Designing a minibinder against UPF0102 protein H0U97_09975

The target was UPF0102 protein H0U97_09975 from Pseudomonadota.

Target sequence: MGKTQERGRWAEDLAVRHLRGLGLKELHRNYLCRGGEIDIIMQEKATLVFIEVRYRRSGLYGGACETLGATKKARLLRAASHYLWSRRGLVDAPCRFDLVAVEGEPHAPKIEWIKAAFDARG

Starting binder sequence: MKLLKELGKDFSKLSPKEGVKKLAKILKEKGLENSLTGLFEAHKAFAKEEFEKVGDEEKVIDAFIAFFEKIGEGASPEEAVEAFLKVLEE

Every structure and outcome described here was predicted, and none came from a binding measurement.

Step 1. The mutations N34E/L39M were made in the starting binder, and computed binding went up. In the binder's third helix, Leu39 had made no lasting contact, whereas the longer, more flexible Met39 just reached target Leu77. Binder loop residue 34 only grazed the target around Phe118, as either Asn or Glu. Nearby, binder Thr37 gained a hydrogen bond to the backbone of target Phe97, although binder His43 lost one to target Ser81. Extra hydrophobic contact may have helped, but neither mutation was tested alone. This variant became the working design.

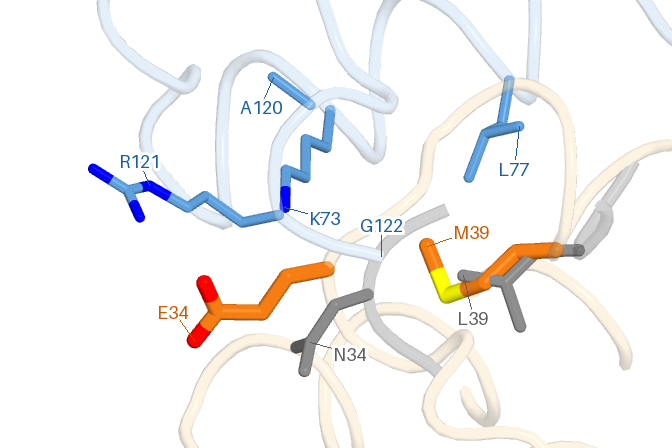
N34E/L39M near target Lys73, Leu77 and Ala120 to Gly122, with old side chains gray, new ones orange and target residues blue. In every panel, a dashed line is a polar contact in that particular model; the discussion ignores those that don't recur across predictions.

Step 2. With G19K/E34N/I65D, predicted affinity rose. Ile65, in the binder's fourth helix, had rested against target Leu77 and Arg78. Asp65 formed salt bridges with target Arg34 and Arg78, placing a negative charge beside a positive patch. That was a plausible source of the gain, since binder Lys19 in the second helix made no steady contact and the restored Asn34 made only faint ones. Binder Met39 also settled against target Leu77. All three mutations were carried forward.

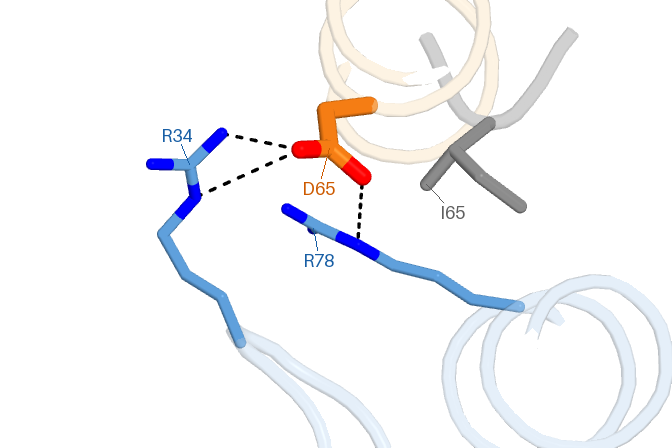
I65D beside target Arg34 and Arg78, with the previous binder superposed on the new pose.

Step 3. The variant N34W/T37D/H43S underperformed the working design in silico by a wide margin. In the binder's third helix, His43 had lain against target Ser81 and hydrogen bonded to it, and the short Ser43 kept neither contact. Binder Asp37 gave up threonine's hydrogen bonds to target Asp119, perhaps through charge repulsion, and met target Arg96, Ala116 and the Phe97 backbone instead. Binder Trp34 added a main-chain hydrogen bond with target Ala120. The new contacts apparently did not make up for the losses, and the variant was dropped.

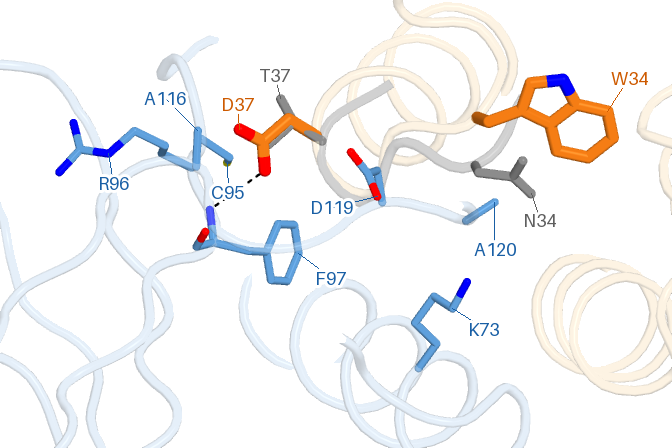
T37D and N34W among target residues including Arg96, Phe97, Asp119 and Ala120.

Step 4. T37M/G72A made the modelled interaction stronger. Binder Met37 exchanged threonine's hydrogen bonds to target Asp119 for nonpolar contact with Cys95 and Phe97, on a target strand suited to a flexible hydrophobic side chain. In the binder's fourth helix, Ala72 lost the backbone hydrogen bond that glycine had made to target Thr71. Elsewhere, binder Phe40 reached target Phe50, binder His43 hydrogen bonded to target Trp85, and binder Lys44 met target Val91. The third helix may therefore have been seated better, though the credit could not be divided. Both mutations entered the working design.

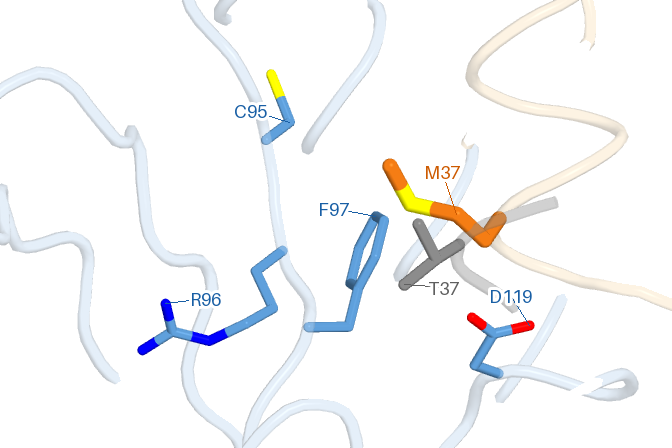
T37M with target Cys95, Arg96, Phe97 and Asp119.

Step 5. Next came E50F/E52L/V60A, and computed binding went down sharply. Val60 in the binder's fourth helix had leaned on target Trp85, which the smaller Ala60 no longer reached. The new hydrophobic residues in the third helix offered little in return: Phe50 found no steady partner, and Leu52 only brushed target Arg88, as glutamate had. Poorer cover of Trp85 and exposed nonpolar surface were both possible costs. None of these mutations was kept.

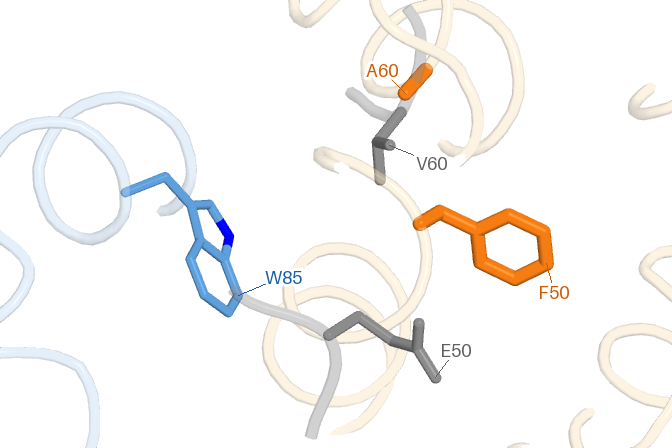
V60A and E50F shown with target Trp85.

Step 6. K48G/E58Q was computed to be strongly unfavorable. Lys48 in the binder's third helix had formed a salt bridge with target Asp92 and touched target Val91. Glycine supplied neither contact, and it also tends to destabilize helices. In the fourth helix, binder Gln58 still lay against target Arg34 but lacked the charge for glutamate's salt bridges to target Arg34 and Arg78. Charge pairing thus disappeared at separate sites, and either loss could have mattered. The working design stayed as it was.

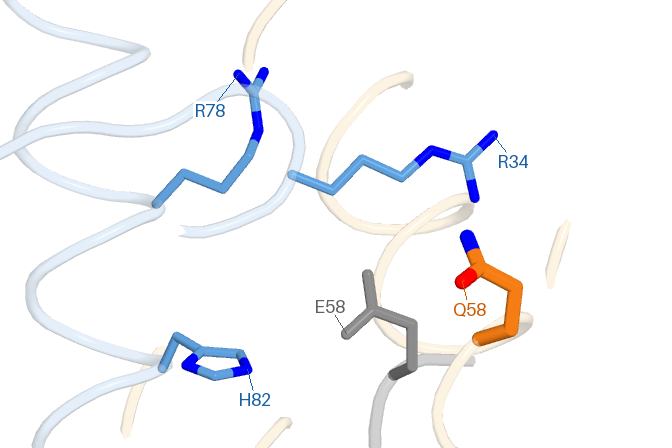
E58Q beside target Arg34, Arg78 and His82.

Step 7. Predicted affinity fell steeply with L36W/H43Q. Trp36, at the start of the binder's third helix, touched the same target residues as leucine had: Lys73, Leu76, Leu77, Phe97 and Phe118. However, binder Met37 lost target Cys95 and binder Phe40 lost target Phe50, suggesting that the bulky indole displaced its neighbors. Binder Gln43 preserved the hydrogen bond to target Ser81 but not the one to Trp85, so it too may have contributed. The pair was discarded.

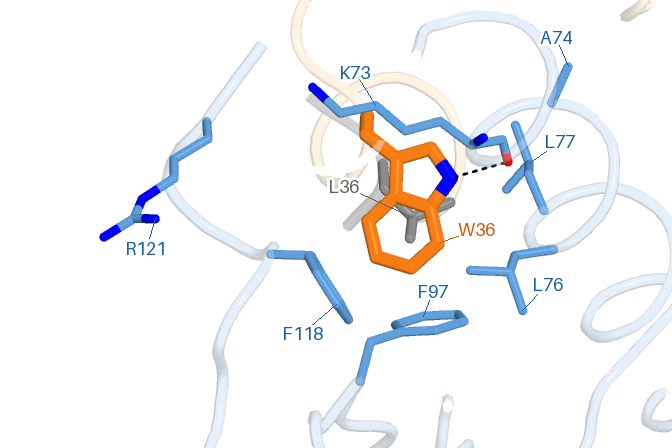
L36W among target residues including Lys73, Leu76, Leu77, Phe97 and Phe118.

Step 8. Under L36I/I61D, the modelled interaction got much weaker. The variant could not be placed reliably on the target, so there were no new contacts to interpret. In the working design, Ile61 of the fourth helix lay against target Arg78, His82 and Trp85, and aspartate would have removed much of that nonpolar surface. Isoleucine at binder position 36 branches closer to the backbone than leucine and might have fitted less well between target Leu77 and Phe118. Neither mutation was retained.

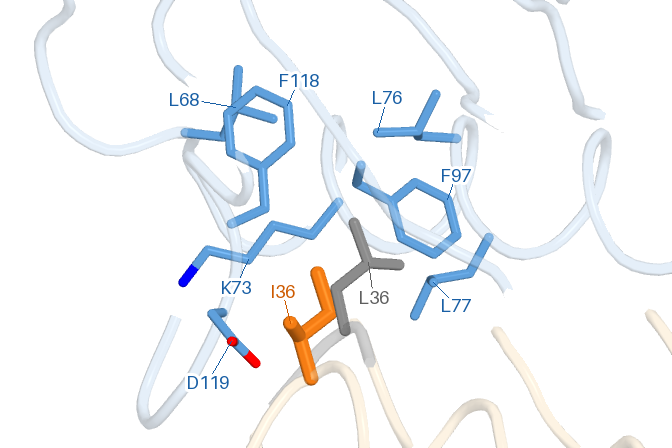
L36I with target residues including Leu76, Leu77, Phe97 and Phe118.

Step 9. The combination L36F/A45E/F51Y greatly underperformed in silico. Binder Phe36 kept leucine's partners, yet binder Asn34, Met37 and Met39 lost contacts with target Lys73, Cys95 and Leu77, respectively. As with tryptophan, a ring here may have crowded the site. Farther along the third helix, binder Phe51 had contacted target Trp85, Arg88 and Val91, while the more polar Tyr51 held only Trp85. Binder position 45 made no steady contact before or after. The variant was set aside.

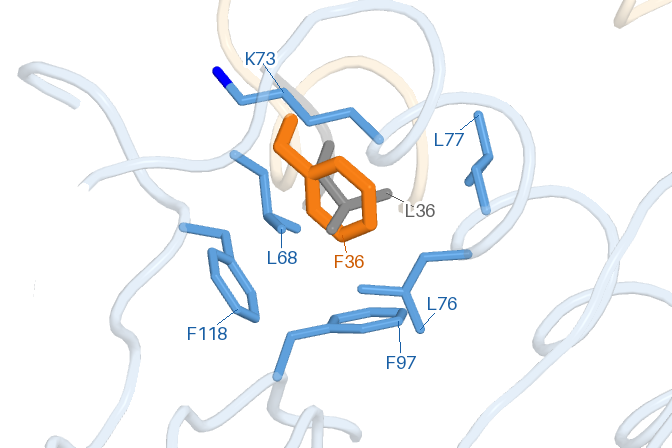
L36F with target Leu68, Lys73, Leu76, Leu77, Phe97 and Phe118.

Step 10. After N34D/E58D, computed binding went far down. Binder Asp34 preserved the loop's backbone hydrogen bond to target Lys73. The visible difference was at binder position 58, where aspartate hydrogen bonded to target His82 and no longer bridged to target Arg34 and Arg78. Aspartate has glutamate's charge but is one methylene shorter, so this step and step 6 together suggested that the position needed both charge and reach. The working design kept Asn34 and Glu58.

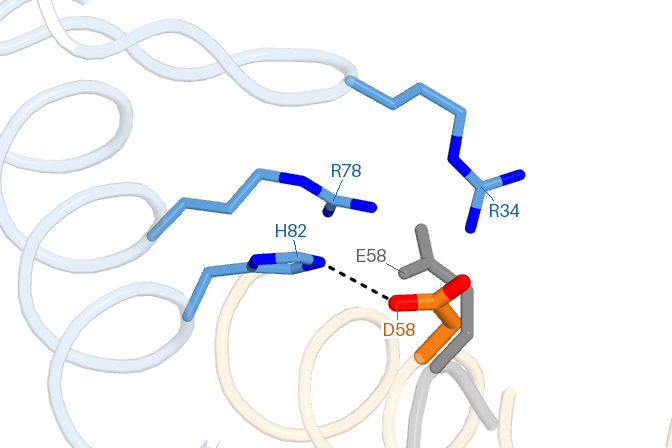
E58D with target Arg34, Arg78 and His82.

Step 11. M37T/V54I left predicted affinity about the same. Back as threonine, binder residue 37 lost target Phe97, kept Cys95 and recovered its hydrogen bonds to Asp119. Binder Ser35 and Leu36 also regained hydrogen bonds to that target loop. Binder loop residue 54 touched target Trp85 as either valine or isoleucine. The polar and nonpolar arrangements at position 37 seemed roughly interchangeable, which cautioned against crediting step 4 to methionine alone. The working design was not replaced.

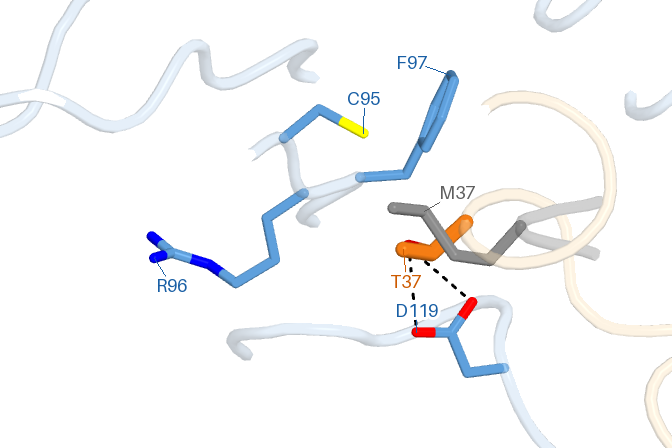
M37T beside target Cys95, Arg96, Phe97 and Asp119.

Step 12. The pair L32Q/D65A was computed to be highly unfavorable. Binder Ala65 could not form aspartate's salt bridge and scarcely reached target Arg78, which supported the interpretation of step 2. Binder loop residue 32 had no steady target contact in either form, although replacing its leucine could have disturbed the binder's own fold. Binder Leu36 also lost target Leu76. Both mutations were rejected.

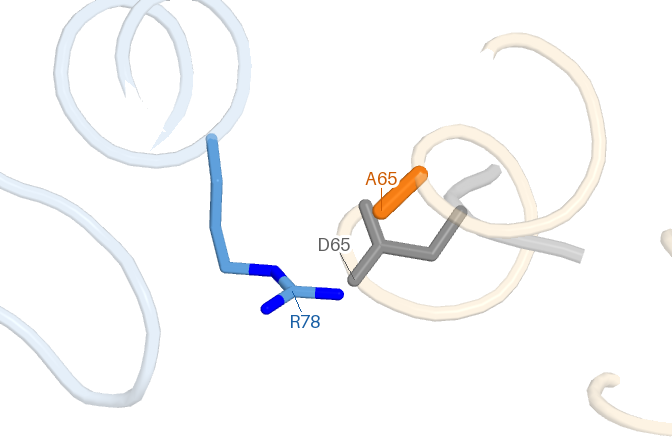
D65A next to target Arg78.

Step 13. With H43I/E57N, the modelled interaction got weaker. Binder Ile43 made nonpolar contact with target Leu77 and Trp85, but its side chain could not replace histidine's hydrogen bonds to target Ser81 and Trp85. In the fourth helix, binder Asn57 touched Trp85 just as glutamate had. The likelier cost was the loss of polar pairing at position 43, though the removed charge at 57 could not be excluded. The working design was unchanged.

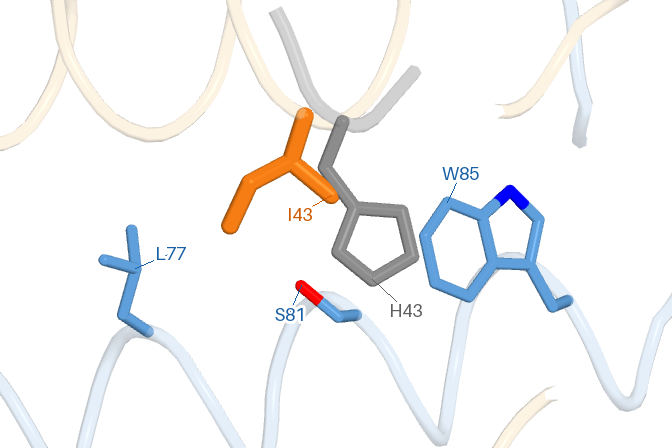
H43I with target Leu77, Ser81 and Trp85.

Step 14. Predicted affinity fell a long way on introducing K30D/N34W. No trustworthy bound arrangement emerged, so contacts could not explain the result. Lys30 in the binder's second helix had had no steady target partner, while binder Asn34 had made a backbone hydrogen bond to target Lys73. Trp34 had also been part of the unfavorable variant in step 3, hinting that this loop tolerated bulk poorly, but it was accompanied by other mutations each time. The variant was dropped.

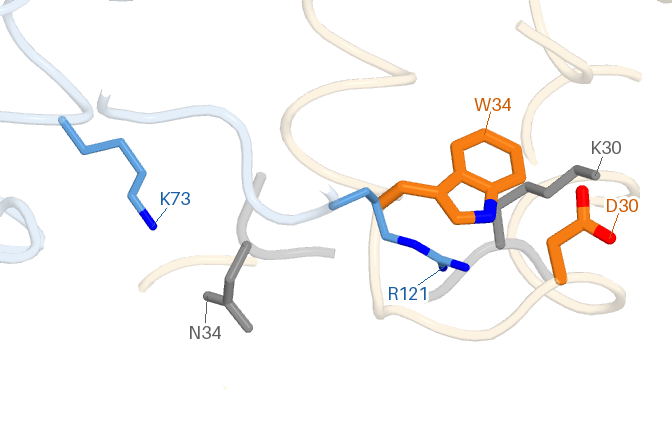
N34W and K30D with target Lys73 and Arg121, the variant being superposed on the working design's pose.

Step 15. L32G/D62E/D65T sent computed binding down markedly. In the binder's fourth helix, Asp62 had formed salt bridges with target Arg34 and Arg78, and Asp65 with Arg78. Glu62 and Thr65 made only glancing contact with Arg78. Because Glu62 was still acidic, its lost bridges suggested that geometry mattered alongside charge. Glycine at position 32 may also have loosened the binder loop, where Asn34 lost its hydrogen bond to target Lys73. Nothing was carried forward.

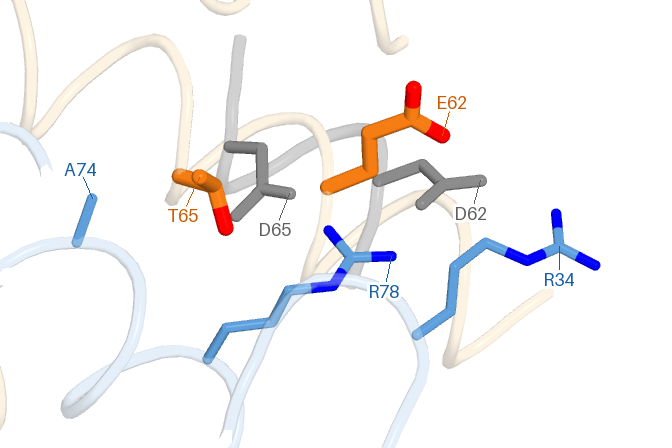
D62E and D65T with target Arg34, Ala74 and Arg78.

Step 16. The variant E58S/D65Y underperformed heavily in silico. Binder Ser58, short and neutral, lost glutamate's contacts with target Arg34 and Arg78. Binder Tyr65 rested against target Ala74 but gave up the salt bridge to Arg78. The new nonpolar contact was apparently a poor exchange for the acidic groups facing these arginines, and the working design kept Glu58 and Asp65.

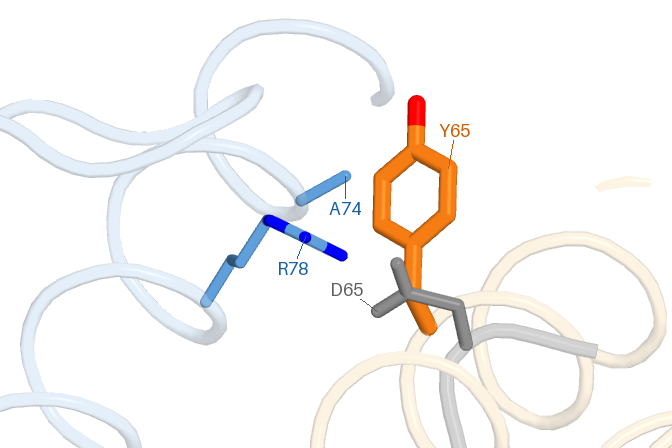
D65Y beside target Ala74 and Arg78.

Step 17. G31R/F40M made the modelled interaction far weaker. Phe40 in the binder's third helix had occupied a hydrophobic site formed by target Phe50, Leu77, Ala80, Leu84, Cys95 and Phe97. Met40 kept most of these partners and added target Ser81, but lost Phe50, and probably filled the space less well than a rigid ring. In the binder loop, Arg31 also brought a positive charge close to target Arg121. Either effect could have been costly, and neither mutation was adopted.

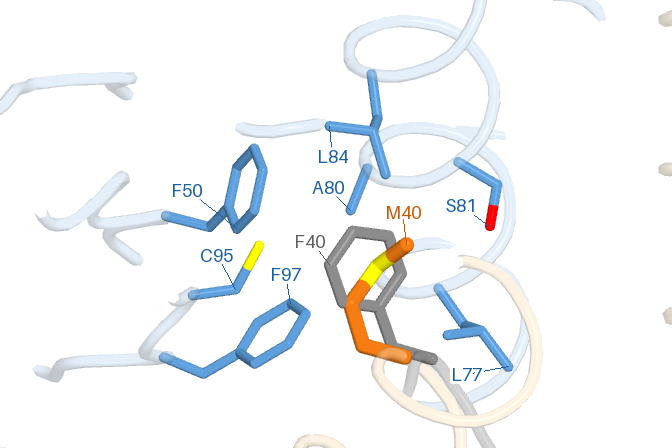
F40M among target Phe50, Leu77, Ala80, Ser81, Leu84, Cys95 and Phe97.

The best design overall was the working design from step 4, which differed from the start by G19K/T37M/L39M/I65D/G72A. It far outperformed the starting binder in silico, and its interface was predicted with confidence.

Final binder sequence: MKLLKELGKDFSKLSPKEKVKKLAKILKEKGLENSLMGMFEAHKAFAKEEFEKVGDEEKVIDAFDAFFEKIAEGASPEEAVEAFLKVLEE

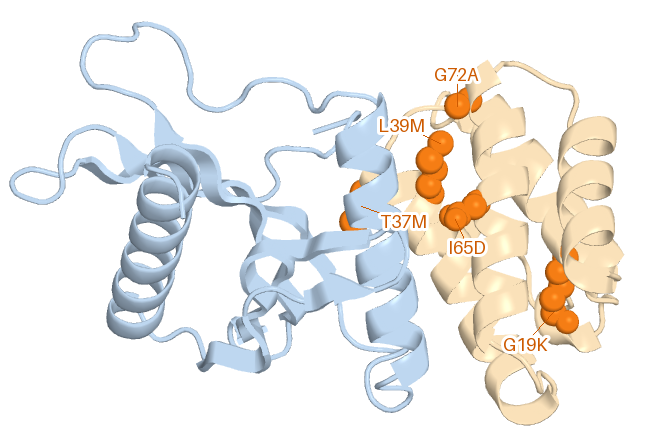
The final complex, with the target pale blue, the binder pale orange and the side chains that differ from the start as orange spheres.

Taken together, the predictions favored a binder whose third helix laid well-fitted hydrophobic side chains against the target surface around Leu77, Phe97 and Phe118. That meant leucine at binder position 36 and phenylalanine at 40, with Met39 alongside and either methionine or threonine at 37. They also favored histidine at 43 for hydrogen bonds to target Ser81 and Trp85, lysine at 48 opposite target Asp92, and nonpolar cover of Trp85 by binder Phe51, Val60 and Ile61. On the fourth helix, the preferred arrangement was an acidic cluster of Glu58, Asp62 and Asp65 facing target Arg34 and Arg78.

The predictions disfavored variants that neutralized those acids or altered their length, enlarged binder Leu36 to an aromatic residue, replaced binder Phe40, His43 or Lys48, or reduced the cover of target Trp85. Variants with tryptophan at 34 or arginine at 31 in the binder loop also fared poorly. Because every step combined mutations, these preferences were inferences, and the best supported was the recurring one for acidic side chains positioned to reach the target's arginines.